Designing a minibinder against an HNH endonuclease from Bacillales

Target HNH endonuclease: MGTPPRYGERRISKELYDELRDGTPTAKLREKVNEGIEDKIGTPDPALPGKYITDRLQADHIVSMKNIAKMENFDKSTKEQQLKVLNNEENFLGLSEAANKSKGSKSYSDWTIYKKEKIEVDPKFREEMIKKEKELEMKLQK

Starting minibinder: SGGPENEAQILEVESREGRALLIRVPPRLASEELRRRFVAAVREFGRRKGVDLKLKVAMFPEYGLVVLIVVASAEDRAELRRIAERLIREAQ

Modelled complex:
């Protein structure tokens, strides 16, 4: 079993964090999560039972940018290295706008409900994403 | 199985472009002829009302026929719902 990442306070300046935020996700990542989007319009939202994909997906960090910025040694990397971590393709999922707004910066362990419509996040989807989030946390910490 | 997934559905949904009707016809009822009938009916409705309706139609092996129509007017959505119900009924 892997070691959980060590999280602490924000280790970088607000100014650097804001600069990094402007650098992720890249346009290429936004395109990637929307590959085949035309074939997804009108199909079920995998996160929100009873809702459907009606628009382009939002490119969302599986391990949030907030949590990545708190990882041990993140502050000791160059800005170029920090952006590479933040733009790792493996750490992105396309979410509907509703799912993305509901999740915000929460982990999949913490995101259980779309409060606006009182929809429980699909348990099977959430279980899968919790596993992926933990795996990515260990990979990204390295 | 006999759940809602095996029956045709007409749902009101929200999109970035506005409120829309989402029509889902299961694979057992879906056909290219029904697809053509939906496209023709929605386009005729648009001509008759003098409105541009944004229409997405697709066929999926798993989900059947999917029709998404962006319709701001509640009255127009209600009329289009009735049209969709008729087309689905005729396909059964």
């Amino acid at each position: 079993m892997g070691t959980p990442p060590r999280y602490g306070e924000r280790r970088i300046s607000k100014e650097l964090y804001d600069e990094l935020r402007d650098g992720t996700p890249t346009a290429k990542l936004r395109e990637k999560v929307n590959e085949g989007i035309e074939d997804k319009i009108g199909t079920p939202d995998p996160a929100l039972p009873g809702k459907y994909i009606t628009d382009r997906l939002q490119a969302d960090h599986i391990v949030s940018m907030k949590n990545i910025a708190k990882m041990e040694n993140f502050d000791k990397s160059t800005k170029e290295q920090q952006l590479k971590v933040l733009n790792n393709e493996e750490n992105f999922l396309g979410l509907s706008e509703a799912a993305n707004k509901s999740k915000g910066s929460k982990s999949y362990s913490d995101w259980t409900i779309y409060k606006k419509e009182k929809i429980e996040v699909d348990p099977k989807f959430r279980e899968e994403m919790i596993k992926k989030e933990k795996e990515l946390e260990m990979k990204l910490q390295k | 199985s006999g759940g809602p997934e095996n029956e045709a559905q007409i749902l009101e949904v929200e999109s970035r472009e506005g409120r829309a009707l989402l029509i889902r016809v299961p694979p057992r009822l879906a056909s290219e002829e029904l697809r053509r009938r939906f496209v023709a009916a929605v386009r005729e409705f648009g001509r008759r009302k003098g409105v541009d309706l944004k229409l997405k139609v697709a066929m999926f092996p798993e989900y059947g026929l999917v029709v998404l129509i962006v319709v701001a007017s509640a009255e127009d959505r209600a009329e289009l719902r009735r049209i969709a119900e008729r087309l689905i009924r005729e396909a059964q």

All structures and outcomes described here were predicted by a structural model and, however plausible, have not been verified by experiment.

Variant 1. The starting design was the first parent and received S15→G + K56→R + Y63→L. Binder S15, in a loop, had grazed target T54 and D55. On strand 3, K56 had formed a salt bridge with target E38 and leaned on I41, while Y63 on strand 4 had covered target T43 and P44. The variant ranked far worse. No reliable complex was predicted, so the loss could not be traced to one replacement.

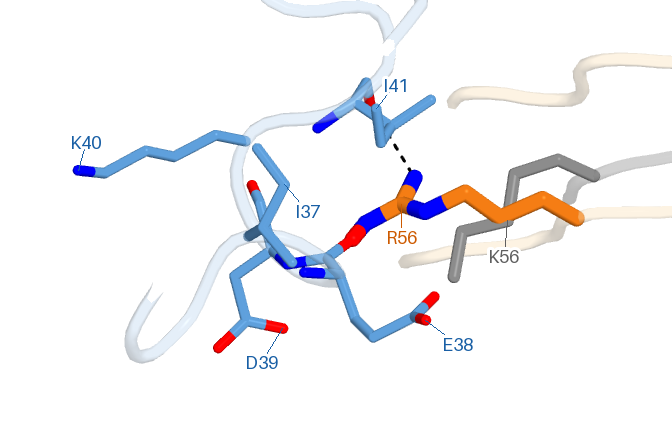
K56→R near target E38 and I41, with the old side chain gray, the new one orange and target residues blue. Only one of the repeated predictions is pictured each time, with dashes for its possible hydrogen bonds; a bond that most other predictions lack is treated as absent in the text.

Variant 2. V13→H + R24→F + F60→N altered binder strands 1, 2 and 3. V13 had rested on target T54, R24 had lain against and hydrogen-bonded to target Y52, and F60 had contacted target D39 and T43. A much weaker binder was predicted. Its placement was uncertain, and the three effects could not be separated.

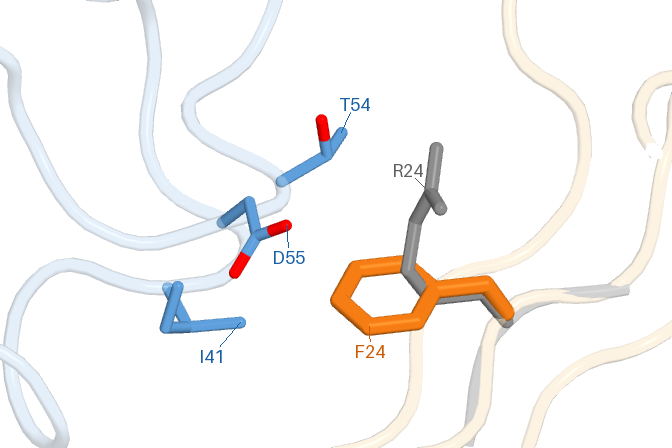
R24→F with target I41, T54 and D55, the parent overlaid on the new pose.

Variant 3. L22→D + Y63→Q + L68→R replaced binder L22 on strand 2, which had met target G42 and Y52, and two residues of strand 4. Of these, Y63 had covered target T43 and P44, and L68 had brushed target I41 and T54. This combination ranked far below the parent and had no dependable binding mode. Polar and charged groups may have spoiled a largely nonpolar contact surface.

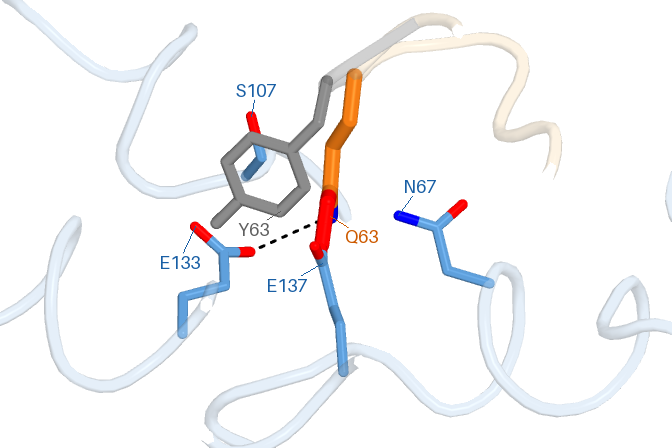
Y63→Q with target N67, S107, E133 and E137, the parent overlaid on the new pose.

Variant 4. R16→Y + K56→R + Y63→D included binder loop residue R16, which had paired with target E97 and made a hydrogen bond from its backbone to target D55. K56 had contacted target E38 and I41, and Y63 target T43 and P44. Binding was expected to be far weaker. The model could not place the variant reliably; losing the arginine's charge and the ring at position 63 were possible causes.

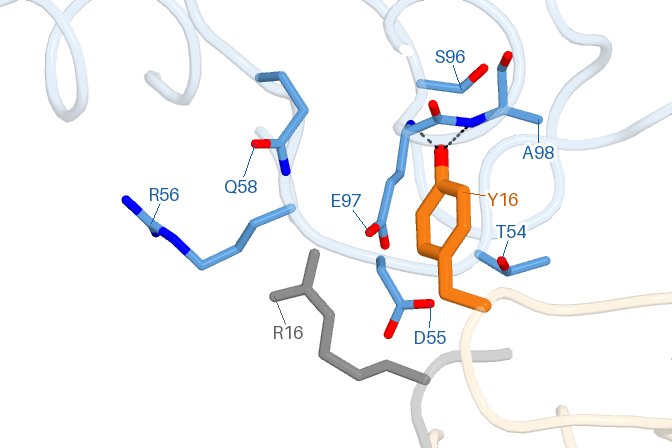
R16→Y near target D55 and E97.

Variant 5. In A58→G + V66→N, binder A58 on strand 3 had lacked a steady target contact, and V66 on strand 4 had sat against target G42. The variant ranked better and became the parent. N66 kept that contact and added a hydrogen bond to the backbone of target I41, while G58 lightly touched target E38. Elsewhere, binder R24 moved its hydrogen bond from target Y52 to the G42 backbone, and binder K56 gained a hydrogen bond to the target T54 backbone and a salt bridge with target D55. Binder F60 and Y63 lost contact with target T43 and P44, respectively. The added polar bonds to the target's loops probably helped, although neither replacement was tested alone.

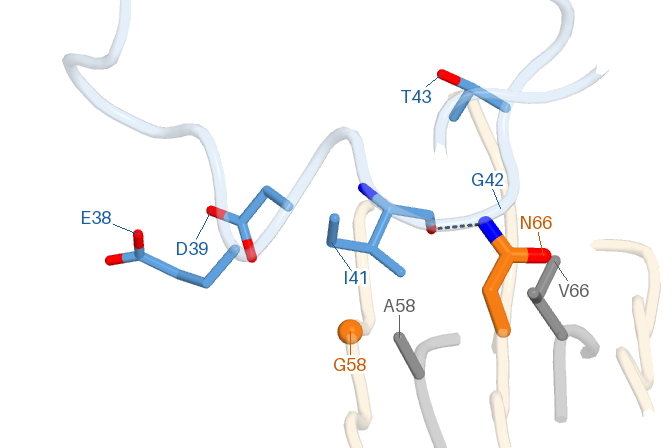
A58→G + V66→N near target E38, I41 and G42.

Variant 6. S15→A + K56→E changed binder S15, which had skimmed target T54 and D55, and K56, which had bonded to both. The pair ranked worse than the parent. A15 made the same faint contacts as serine, whereas E56 lost both bonds and only grazed target I41. Charge reversal was the likelier cause, since glutamate cannot donate the hydrogen bond and would repel target D55.

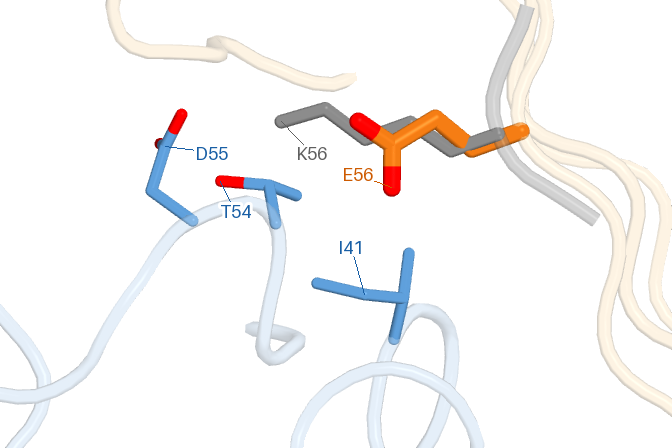
K56→E near target I41, T54 and D55.

Variant 7. Before L22→E + R24→I + F60→W, binder L22 and R24 had both engaged target G42 and Y52, and F60 had rested on target D39. The ranking fell sharply, and no trustworthy complex emerged. Isoleucine could not have kept the arginine's hydrogen bond to the target backbone, but the new charge or the larger ring might also have mattered.

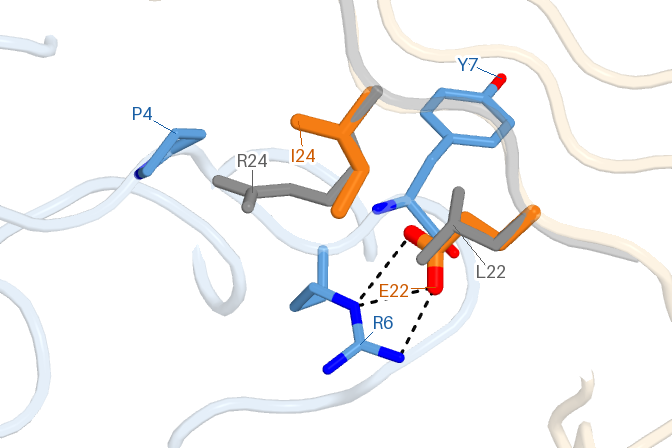
L22→E + R24→I with target P4, R6 and Y7, the parent overlaid on the new pose.

Variant 8. L22→S + Y63→E + N66→Y involved three binder residues facing the same target loop. L22 had touched target G42 as well as Y52, Y63 target T43, and N66 target G42 and the I41 backbone. The variant was expected to be a far weaker binder, and its position was unresolved. Tyrosine may have been too bulky so close to the loop, while the other replacements removed nonpolar surface.

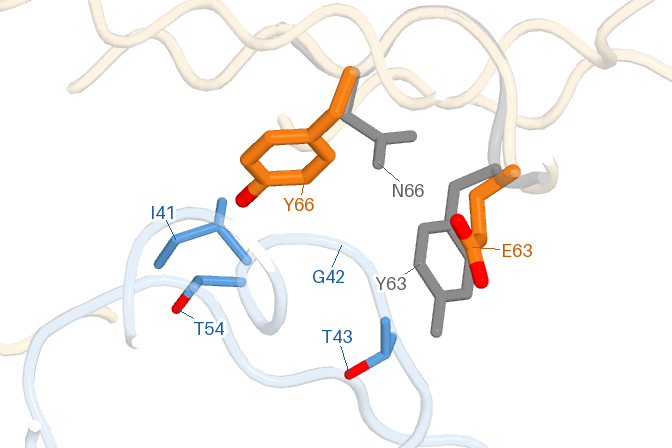
Y63→E + N66→Y with target I41, G42, T43 and T54, the parent overlaid on the new pose.

Variant 9. R36→D + R47→E reversed two charges on binder helix 1, where neither arginine had contacted the target steadily. The ranking was essentially unchanged, and the parent was retained. The acidic residues made no lasting contact either, which probably explained the tolerance.

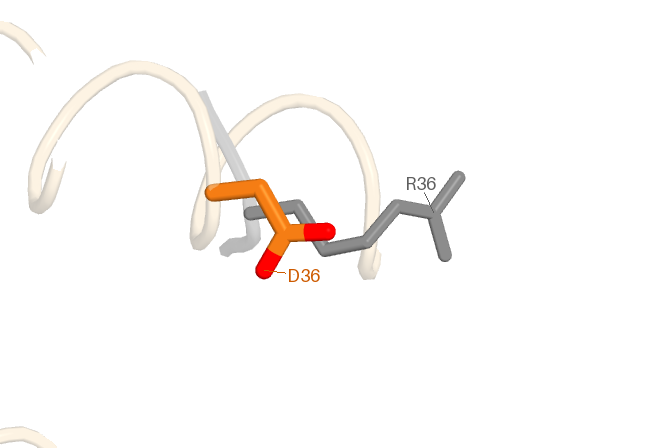
R36→D, with no target residue close enough to be drawn.

Variant 10. R24→W + K56→Y + N66→I replaced binder side chains that had hydrogen-bonded to the target backbone at G42, T54 and I41, respectively; K56 had also paired with target D55. The result ranked far worse, without a credible docking arrangement. Aromatic and aliphatic groups were presumably poor substitutes for this set of polar contacts.

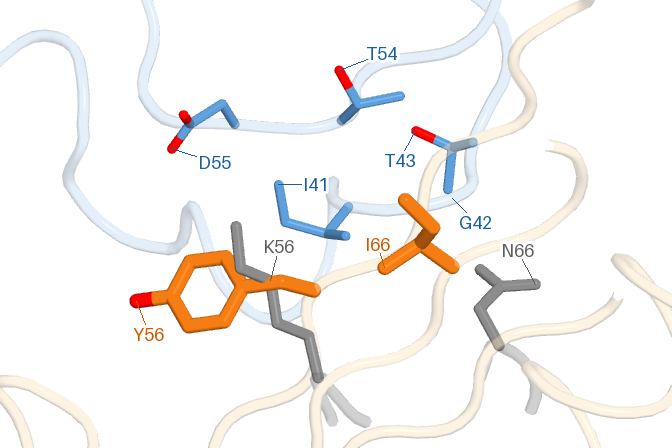
K56→Y + N66→I near target I41, G42, T54 and D55.

Variant 11. L11→G + R24→K + K56→S shortened three binder side chains. L11 on strand 1 had lain against target Y52, R24 had engaged target G42 and Y52, and K56 target T54 and D55. Predicted binding weakened greatly. With no reliable structure to inspect, reduced cover of target Y52 and lost reach toward D55 remained conjectures.

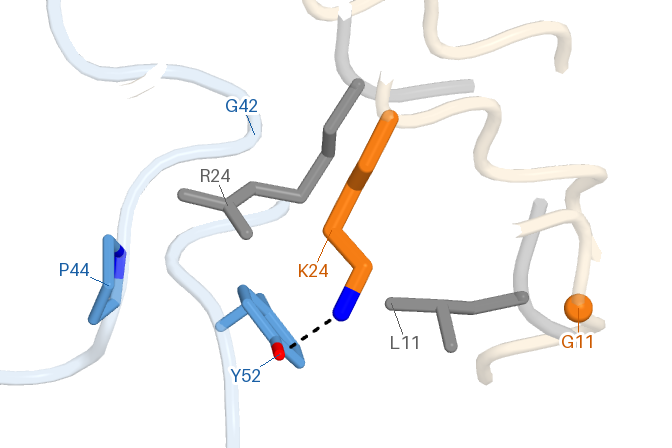
L11→G + R24→K near target G42, P44 and Y52.

Variant 12. In N6→D + R36→D + F60→N, binder N6 in a loop and R36 on helix 1 had no steady target partner, whereas F60 had leaned on target D39. The variant ranked far better, and all three replacements passed into the new parent. N60 hydrogen-bonded to the backbone of target D39, while D6 and D36 made no steady contact. Binder Y63 regained target P44, and binder N66 lost its hydrogen bond to target I41. A small amide plausibly suited the target backbone here better than a phenyl ring, but an effect of the added negative charge could not be excluded. F60→N had also been present in variant 2, so it did not guarantee a gain.

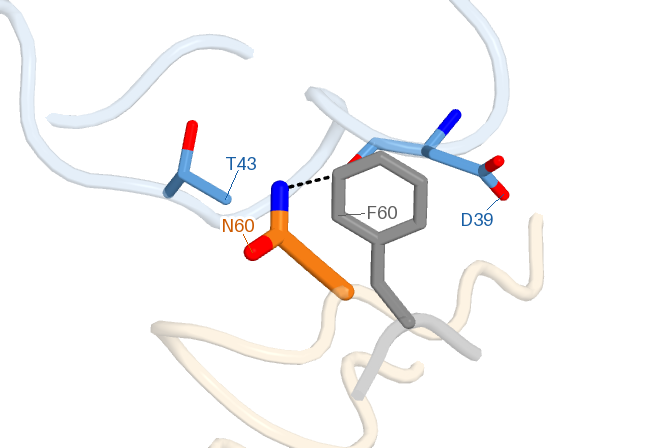
F60→N near target D39 and T43.

Variant 13. Q9→E + V42→I affected binder Q9 on strand 1, in marginal contact with target Y52, and V42 on helix 1, which had no stable contact. The variant ranked level with the parent and was not carried forward. E9 still only brushed target Y52 and I42 gained no partner, suggesting that both positions were peripheral.

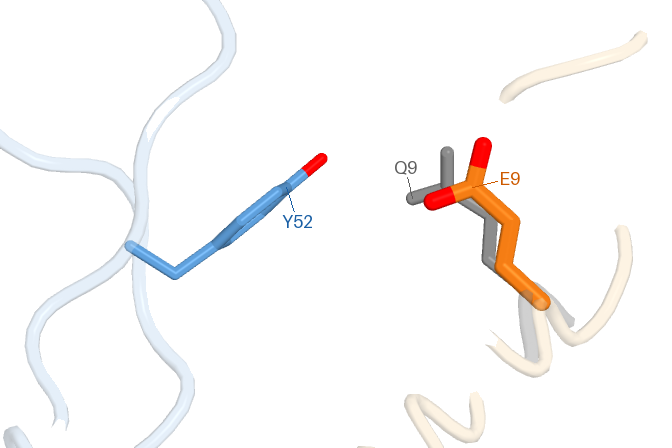
Q9→E near target Y52.

Variant 14. V13→M + K56→R enlarged two binder residues around target T54. V13 had rested on it, and K56 had bonded to its backbone while contacting target I41 and pairing with D55. A weaker binder was expected. M13 made only glancing contact with target Y52 and T54. R56 stayed against target I41 but formed its salt bridge with E38, giving up the bonds to T54 and D55. Positive charge alone apparently did not preserve the lysine's contacts, though looser packing at position 13 may have contributed.

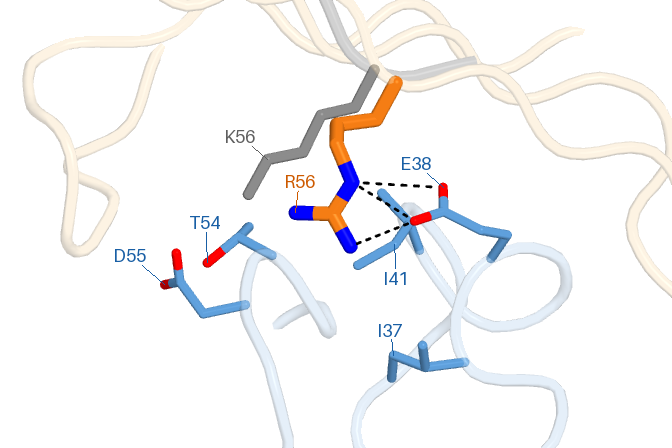
K56→R near target E38, I41, T54 and D55.

Variant 15. N60→E + Y63→F + L68→F came next. Binder N60 had bonded to the target D39 backbone, Y63 had covered target T43 and P44, and L68 by now sat against target I41 and T54. The variant ranked worse. Both phenylalanines kept their predecessors' contacts, but E60 merely grazed target D39 and T43, and binder K56 lost its bonds to target T54 and D55. Glutamate, lacking an amide donor, probably fitted poorly beside acidic D39, and the larger ring at position 68 may have disturbed the lysine.

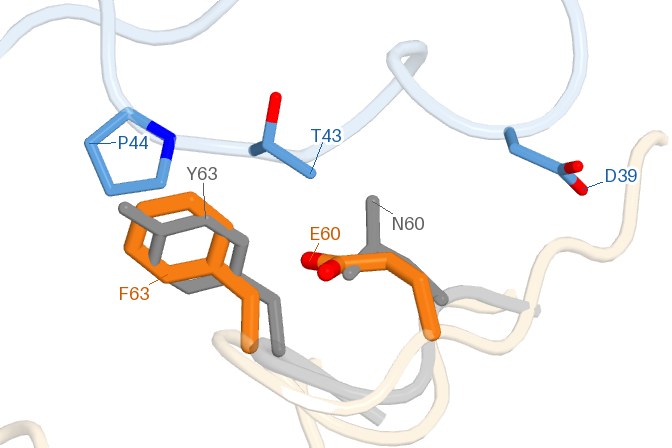
N60→E + Y63→F near target D39, T43 and P44.

Variant 16. K56→A + G58→R moved a positive charge along binder strand 3. K56 had engaged target I41, T54 and D55, whereas G58 had scarcely reached target E38 and D39. The variant ranked far behind the parent. A56 had no steady contact, R58 lay against target E38 without a salt bridge, and binder L68 lost target I41. The arginine seemingly could not make up for the missing lysine, and may itself have crowded the interface.

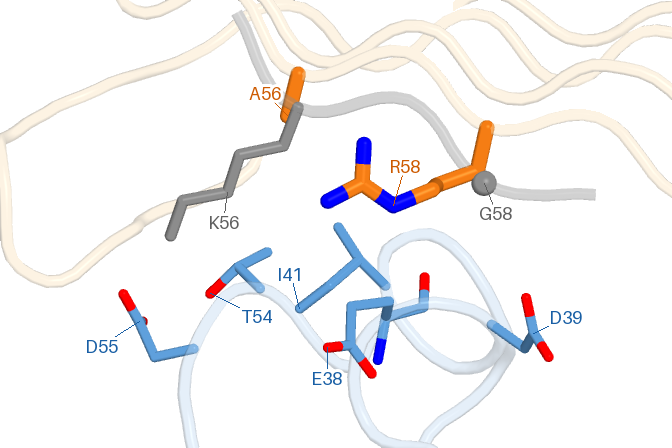
K56→A + G58→R near target E38, D39, I41, T54 and D55.

The best design was variant 12, which carried N6→D + R36→D + A58→G + F60→N + V66→N. It ranked far better than the starting design, and its interface was predicted with confidence.

Final minibinder: SGGPEDEAQILEVESREGRALLIRVPPRLASEELRDRFVAAVREFGRRKGVDLKLKVGMNPEYGLNVLIVVASAEDRAELRRIAERLIREAQ

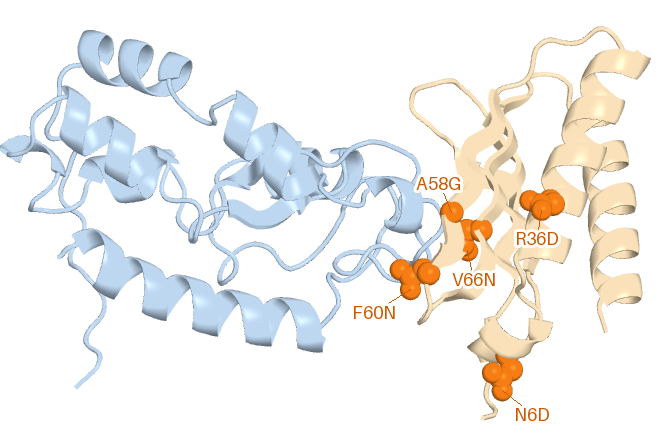
The final complex, with the target pale blue, the binder pale orange and side chains that differ from the start as orange spheres.

Overall, the predictions favored a binder sheet laid across the target's loop residues I41 to P44, Y52, T54 and D55. Nonpolar binder side chains supplied the packing: L11 and L22 on target Y52, V13 and L68 on target T54, and an aromatic ring at position 63 over target T43 and P44. Hydrogen-bond donors addressed the target backbone, with binder R24 at target G42, K56 at target T54 and N60 at target D39. Binder K56 and R16 also paired with target D55 and E97, respectively. Glycine at binder position 58 and asparagine at 66, the latter against target G42, were favored as a pair.

The predictions argued against replacing binder K56, even with arginine, against acidic residues at positions 22, 60 and 63, against giving up R24, and against bulky residues at 58 or 66. The changes tried on helix 1 were tolerated. Because every variant combined replacements, these preferences at single positions remained inferences.